Designing a nanobody against a bacterial BolA family transcriptional regulator

Target, a BolA family transcriptional regulator: MEIKANIIKKLSDTFLPTELKVEDQSHLHANHNEDAKKGGTHFKIFIRSEKFINIKSIDRHRMAMEALSDEFKNGLHAVSFDLKATDD

Starting nanobody, numbered sequentially along the chain: QVQLQESGGGLVQPGGSLRLSCAASGFTSSSYYMYWVRQAPEKGLEWVSTIELDSGNTYYKDSVKGRFTVSRDNAKNTLYLQMNSLKPEDAAQYYCARVGGKNSRKGYRGQGTQVTVSS

The two are predicted to dock like this:
């Protein structure tokens, strides 16, 4: 809950998304990862935002990683990002 | 057609309370999040709070946490923002907004409602 909540807060504040999906996929890794059993370690994230207009894919990824930098310090292991501009 | 209509704004004293409403129509079951955003004069749009429609989970900007509560009435398809302990920095045009899921491609925002905090 706390990491997912912080992810939603940070992404909402940074990107003001028109579309957002944040899916905790940690359970798919719990067989071999004790931390994944608690949730909050592996996420699949989709964002559509005007902030991505005229921004190359690699730069969009950097922006998203920076927005979640604290979460990566506090137990977030992996994120799969799908980052779209509103005009894509 | 999705339509959003905010109401409940007004003039209050510092420390006062207001409840904003957002009447929604035309929503499908594919809506995932609703949020409140605000815009003060000469400032950009600022996120305030989110409610996740499936779970009912709520999320708040740090500066309003503990003072604001977002809720909804599913029977009336209405979102509320209860604002307590209002401060001058909370004065803004408040909008509710639909945040679509993946590939819905449409975001919607209402016309807004004005909140003014002054003595």
């Amino acid at each position: 809950m706390e990491i997912k909540a912080n992810i939603i807060k940070k992404l909402s504040d940074t990107f003001l998304p028109t579309e957002l999906k944040v899916e905790d996929q940690s359970h798919l890794h719990a067989n071999h990862n004790e931390d994944a059993k608690k949730g909050g370690t592996h996420f699949k994230i989709f964002i559509r935002s005007e902030k991505f207009i005229n921004i190359k894919s690699i730069d969009r990824h950097r922006m998203a990683m920076e927005a979640l930098s604290d979460e990566f310090k506090n137990g977030l292991h992996a994120v799969s990002f799908d980052l779209k501009a509103t005009d894509d | 057609q999705v339509q959003l209509q905010e109401s409940g704004g007004g003039l209050v004293q510092p420390g006062g309370s207001l409840r904003l409403s957002c009447a929604a129509s035309g929503f499908t079951s594919s809506s995932y999040y609703m949020y409140w955003v605000r815009q003060a004069p000469e400032k950009g749009l600022e996120w305030v709070s989110t409610i996740e429609l499936d779970s009912g989970n709520t999320y708040y900007k740090d500066s309003v946490k503990g003072r604001f509560t977002v809720s909804r009435d599913n029977a009336k398809n209405t979102l509320y923002l209860q604002m307590n302990s209002l401060k001058p920095e909370d004065a803004a045009q408040y909008y509710c907004a639909r945040v679509g899921g993946k590939n819905s491609r449409k975001g919607y925002r209402g016309q807004g409602t004005q909140v003014t905090v002054s003595s």

Every structure and outcome here comes from computational prediction, not from laboratory measurement.

Problem 1. Does Y35L+E52W+N57V+G101H in the binder leave predicted binding unchanged?

Solution. No, predicted binding goes down sharply. Originally, Y35 rests against target L16 and P17, E52 forms a salt bridge with target K4, and N57 and G101 make little or no contact. The variant cannot be placed reliably, and no single swap can be blamed. The starting nanobody remains the parent sequence, the best design so far, on which the next round builds.

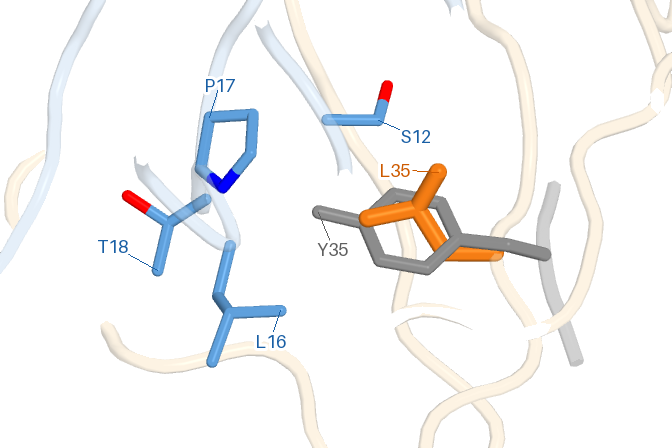
Y35L near target S12, L16, P17 and T18, with the old side chain gray, the new one orange and target residues blue. Each close-up shows one of several predicted models, with close polar atoms joined by dashes; a bond that most other predictions lack is treated as absent in the text.

Problem 2. If G101K were made, would predicted binding suffer?

Solution. No, it is expected to improve greatly, and G101K joins the parent sequence. In the CDR3 loop, glycine grazes target E19, L20 and F46, while lysine grazes target L20 and K21. Binder Y35 and V99 even lose some packing, so the contacts do not explain the gain.

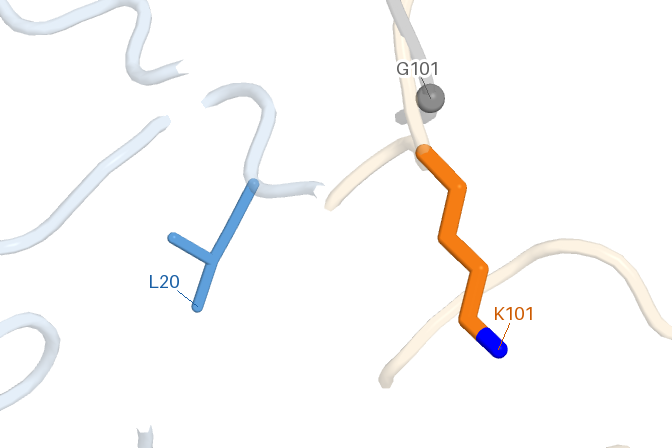
G101K beside target L20.

Problem 3. Assume Y33D+Y59R+S104Y+G107K is introduced. Is binding predicted to drop?

Solution. Yes, it is predicted to drop steeply, with no dependable pose, and the parent sequence stays. Binder Y33 covers target I8 and L20, and Y59 covers target A5 and I8, whereas S104 and G107 scarcely reach the target. Charged side chains may suit that nonpolar patch poorly, though no swap is tested alone.

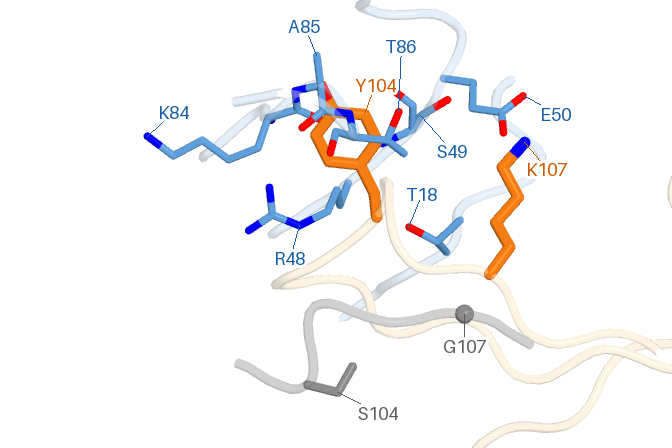
S104Y+G107K laid onto the parent's pose, near target T18, R48 and T86.

Problem 4. Would the K102P variant be a stronger or a weaker candidate for binding?

Solution. Neither; it is predicted to be about equivalent and is not kept. Proline lies against target K21 and F46 as lysine does, suggesting that this CDR3 contact needs no charge. Elsewhere, binder Y32 gains target K21, E52 bridges to target K4, and V99 trades target T18 for L20.

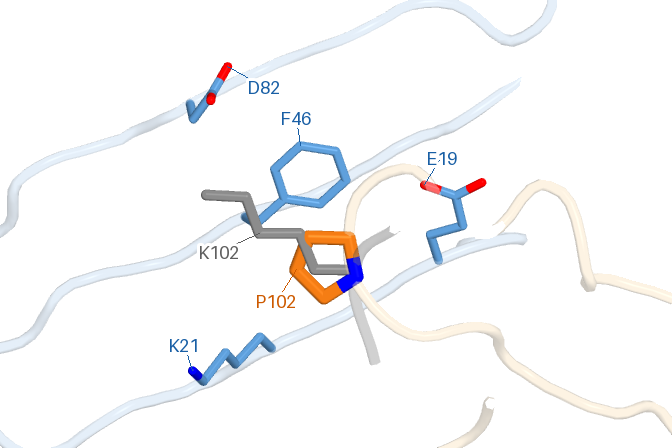
K102P near target E19, K21, F46 and D82.

Problem 5. Does G100D impair modelled binding?

Solution. Yes, modelled binding is severely impaired, and the swap is discarded. The backbone of binder G100 hydrogen-bonds to the backbone of target strand residues T18 and L20, but the variant finds no convincing pose. Such close pairing probably leaves little room for a side chain, and target E19 may also repel aspartate.

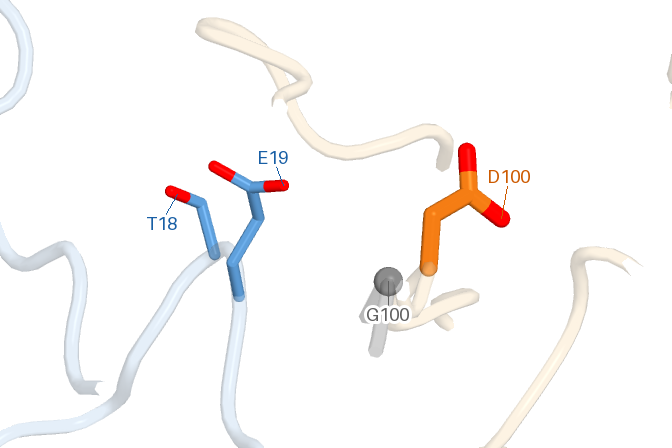
G100D beside target T18 and E19.

Problem 6. Does V99K+G100W+R105N+K106N leave predicted binding unchanged?

Solution. No, predicted binding falls far, so the parent sequence stands. V99 sits against target P17, T18 and E19, G100 pairs with the strand, and R105 and K106 skim target E19. The variant's placement is uncertain. Losing the glycine could be enough, as round 5 suggests, but the other swaps may contribute.

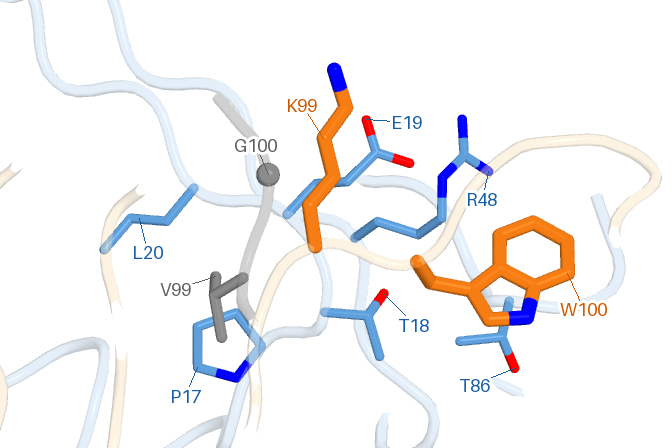
V99K+G100W laid onto the parent's pose, near target P17 through L20.

Problem 7. If T50A+E52L+S104T+R105S were made, would predicted binding suffer?

Solution. Yes, it is expected to suffer badly, and nothing is kept. In CDR2, T50 brushes target S12 and E52 brushes target I8, while S104 and R105 in CDR3 skim target E19. Such light contacts do not explain why the variant lacks a reliable pose.

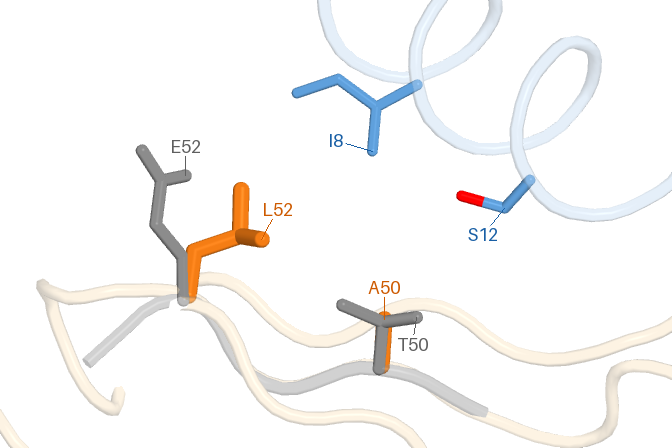
T50A+E52L laid onto the parent's pose, near target I8 and S12.

Problem 8. Assume Y35F+V99L+K102P+N103G is introduced. Is binding predicted to drop?

Solution. No, it is predicted to rise, and all four swaps enter the parent sequence. F35 still packs against target S12 and P17 but gives up the hydrogen bond to S12. The longer L99 adds target L20 to valine's contacts, P102 stays on target K21 and F46, and G103 retains a backbone hydrogen bond to target E19.

Binder R105 gains hydrogen bonds to the backbone of target T86 and D88, while Y33 leaves target I8 and G100 loses its bond to target L20. Wider nonpolar packing and the newly anchored arginine may outweigh those losses, but no one swap can take the credit.

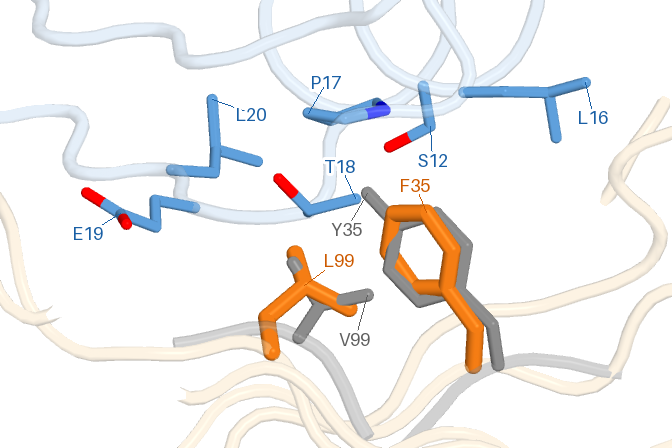
Y35F+V99L near target S12 and L16 through L20.

Problem 9. Would Y59F+K101R+P102L+G107T make a stronger or a weaker candidate?

Solution. Much weaker, by prediction, so it is set aside. F59, R101 and L102 keep their predecessors' contacts, and T107 adds packing and a hydrogen bond at target T18. Binder R105 loses its bond to target T86, but the contacts hardly account for so large a fall.

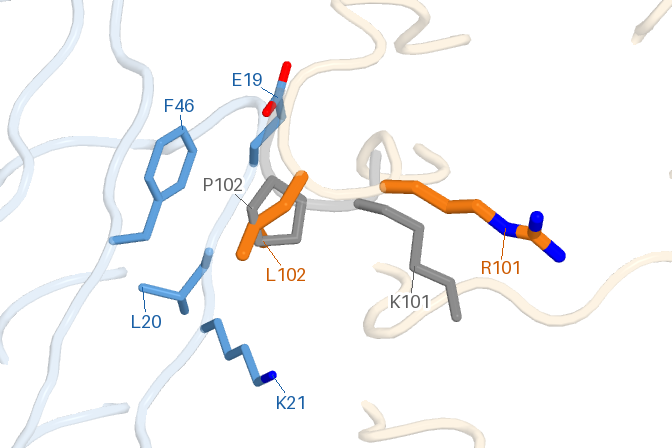
K101R+P102L near target E19, L20, K21 and F46.

Problem 10. Does E52R+Y59H+L99F+G103A impair modelled binding?

Solution. Yes, modelled binding is heavily impaired, with no trustworthy pose, and the parent sequence is retained. L99 fits along target P17 through L20, where a rigid ring may be too bulky, and R52 would bring positive charge near target K4. Y59's packing on the target helix and G103's bond to target E19 could also be disturbed.

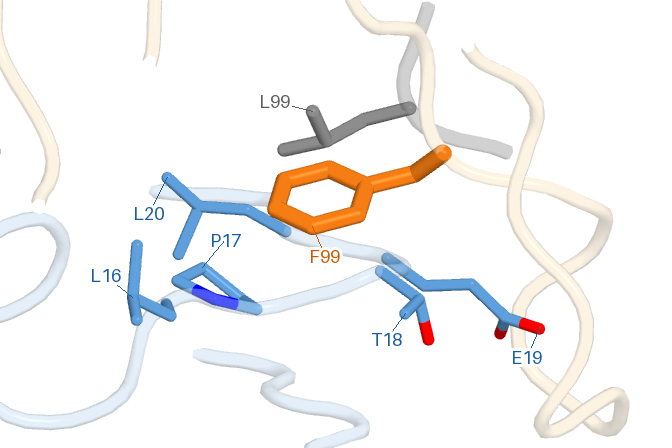
L99F laid onto the parent's pose, near target L16 through L20.

Problem 11. Does S31D leave predicted binding unchanged?

Solution. Yes, predicted binding is about the same. Neither serine nor aspartate at this CDR1 position makes lasting contact with the target, which probably explains why the charge is tolerated. The parent sequence keeps serine.

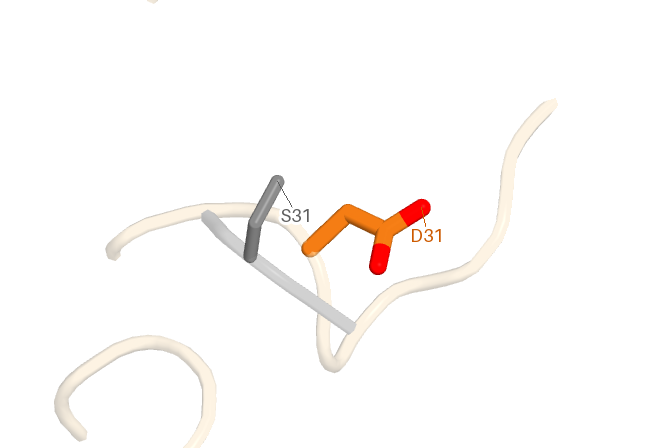
S31D, with no target residue close enough to draw.

Problem 12. If E52R+Y59F+G100N+P102A were made, would predicted binding suffer?

Solution. Yes, it is expected to suffer greatly, and the variant, which has no clear pose, is dropped. G100 pairs with the backbone of target T18, so an added side chain is again a plausible cause. Arginine near target K4, or thinner packing against target K21 and F46, may add to the cost.

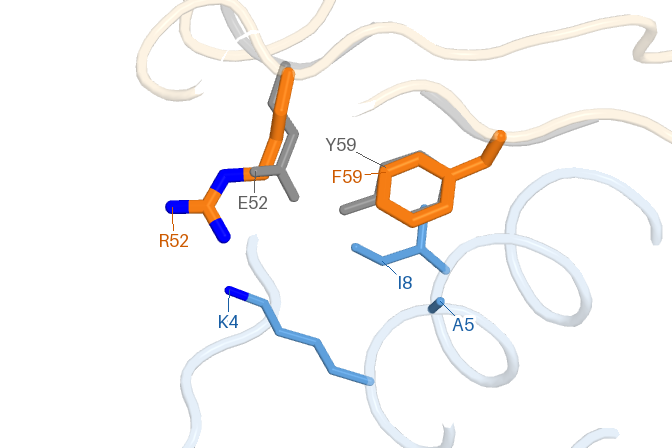
E52R+Y59F laid onto the parent's pose, near target K4, A5 and I8.

Problem 13. Assume E52W is introduced alone. Is binding predicted to drop?

Solution. Yes, it is predicted to drop sharply, so E52 stays. Glutamate only brushes target K4 and I8 in the parent sequence, yet tryptophan leaves no reliable pose. Glutamate's size and negative charge may suit the space beside target K4, its salt-bridge partner in some earlier models.

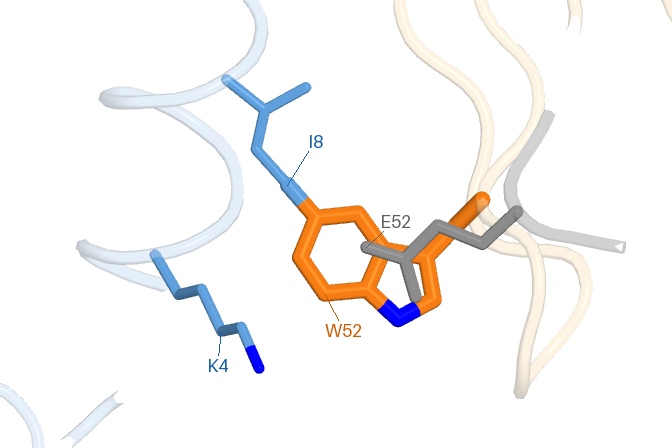
E52W beside target K4 and I8.

Problem 14. Would F35Y+E52D+L99I+K101S make a stronger or a weaker candidate?

Solution. Weaker, the prediction suggests, and it is not adopted. Y35 hydrogen-bonds to the backbone of target L16 and P17, G100 regains target L20, and S101 skims target E19 as lysine does. However, I99 loses leucine's packing against target P17 and T18, and the shorter D52 no longer reaches target K4 or I8. Those losses may outweigh the new bonds.

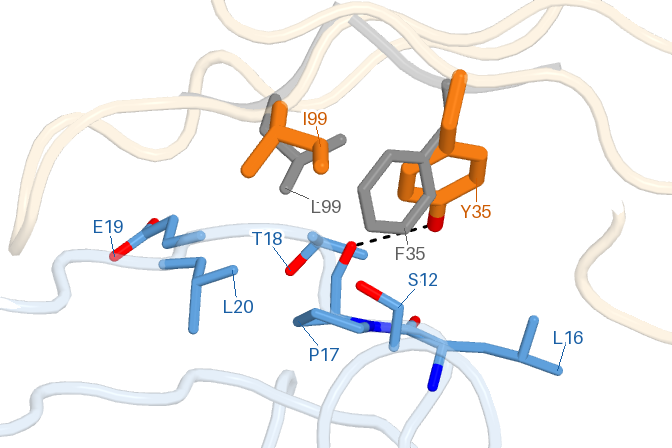
F35Y+L99I near target S12 and L16 through L20.

Problem 15. Does F35L+Y59F+L99R+R105N impair modelled binding?

Solution. Yes, modelled binding is far poorer, no dependable pose emerges, and the parent sequence holds. The swaps remove the ring lying on target S12 and P17, put a charge where leucine meets target L20, and shorten the side chain reaching target T86 and D88. Any of these could matter.

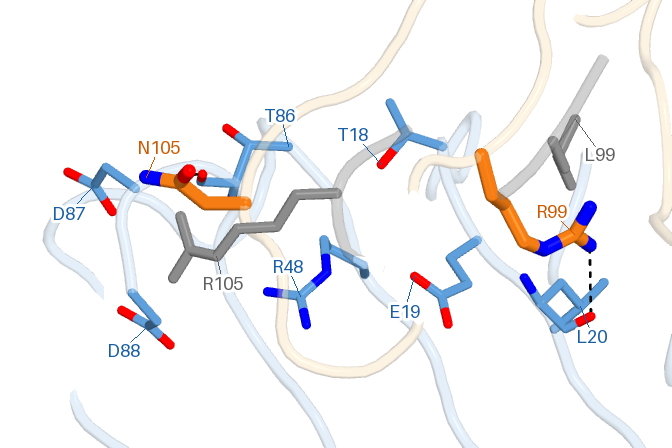
L99R+R105N near target T18 through L20, R48 and T86 through D88.

Problem 16. Does R105Q leave predicted binding unchanged?

Solution. No, predicted binding goes down, so arginine stays. R105 hydrogen-bonds through its backbone to target E19, lies against target R48 and bonds to the backbone of target T86 and D88. Glutamine merely grazes target E19. Arginine's reach and hydrogen-bond donors seem worth the nearby like charge.

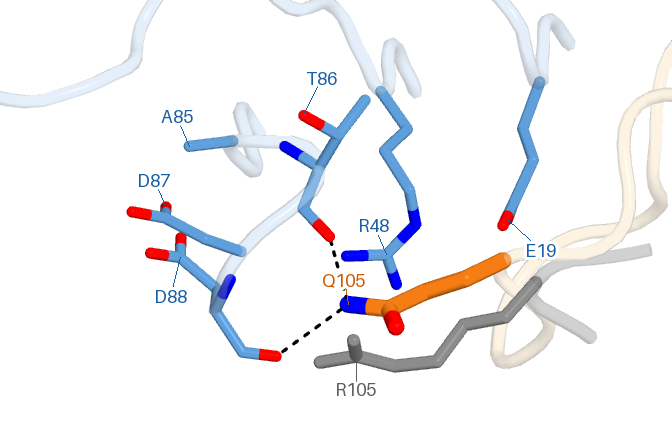
R105Q near target E19, R48, T86 and D88.

Problem 17. If F35Y+K101P+P102Y+S104R were made, would predicted binding suffer?

Solution. Yes, it is expected to suffer severely, and none is carried forward. Y35 bonds to the backbone of target P17, and P101 still skims target E19. Y102 trades packing against target K21 and F46 for a backbone bond to target E19, R104 makes no lasting contact, and R105 loses its bonds to target E19 and T86. This suggests an unfavorable shift in CDR3.

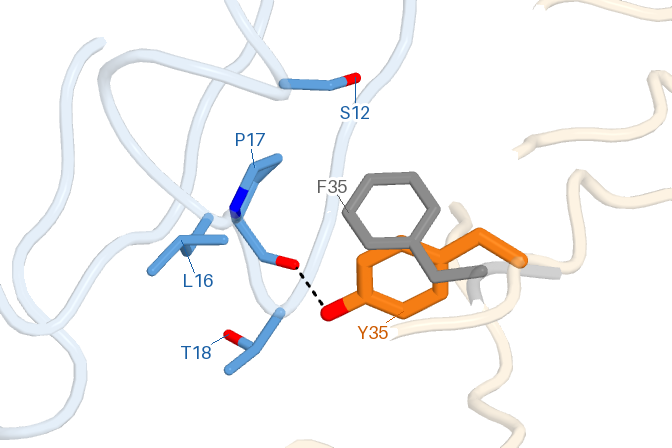
F35Y near target S12, L16, P17 and T18.

Problem 18. Assume S29F+S31D+F35Y+K106N is introduced. Is binding predicted to drop?

Solution. No, it is predicted to rise, and these swaps are kept. Y35 replaces packing against target S12 and P17 with a hydrogen bond to the P17 backbone. Binder positions 29 and 31 remain without steady contact, and N106 skims target E19 as lysine does. Binder D62 gains packing against target K9, while Y33 loses target L20 and L99 loses target P17. These mixed changes do not clearly explain the gain, and F35Y also appears in losing rounds.

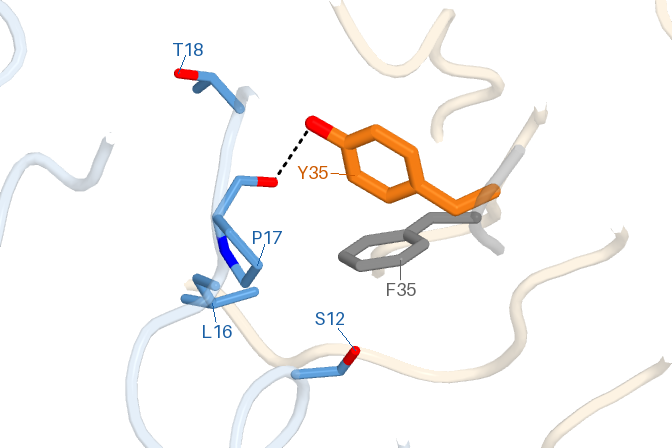
F35Y beside target S12 and L16 through T18.

The best design overall carries S29F+S31D+V99L+G101K+K102P+N103G+K106N, has a confidently modelled interface and is predicted to bind far better than the starting nanobody.

Final sequence: QVQLQESGGGLVQPGGSLRLSCAASGFTFSDYYMYWVRQAPEKGLEWVSTIELDSGNTYYKDSVKGRFTVSRDNAKNTLYLQMNSLKPEDAAQYYCARLGKPGSRNGYRGQGTQVTVSS

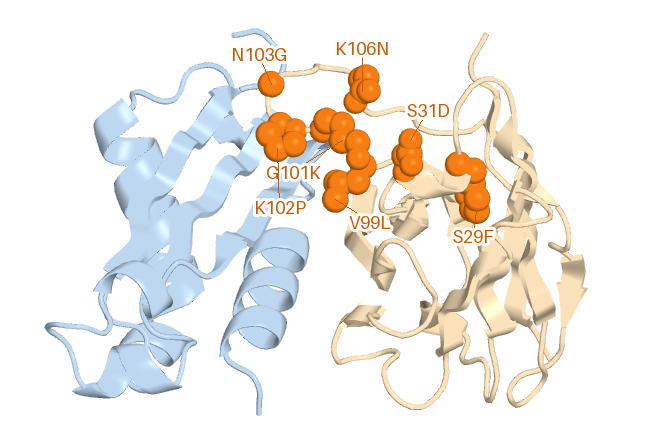
The final complex, with the target pale blue, the binder pale orange and side chains that differ from the start as orange spheres.

The predictions favor a CDR3 that lies closely along the target strand from T18 to K21. It uses leucine at binder position 99 for packing, glycine at 100 for backbone pairing, proline or lysine at 102 against target K21 and F46, and arginine at 105 to reach target T86 and D88. The backbones of 103 and 105 bond to target E19. Lysine is strongly favored over glycine at 101, for reasons the contacts do not reveal.

Outside CDR3, the favored designs keep tyrosine or phenylalanine at 35 beside target P17, glutamate at 52, and Y59 on target A5 and I8. Binder framework residues also hold the target helix, although no round varies them: W47 packs against it, while K61 and D62 form salt bridges with target D13 and K9, respectively.

The predictions argue most directly against aspartate at binder position 100, tryptophan at 52 and glutamine at 105. Combined swaps suggest, less firmly, avoiding any side chain at 100, charged or aromatic residues at 99, and charges in place of the tyrosines at 33 and 59.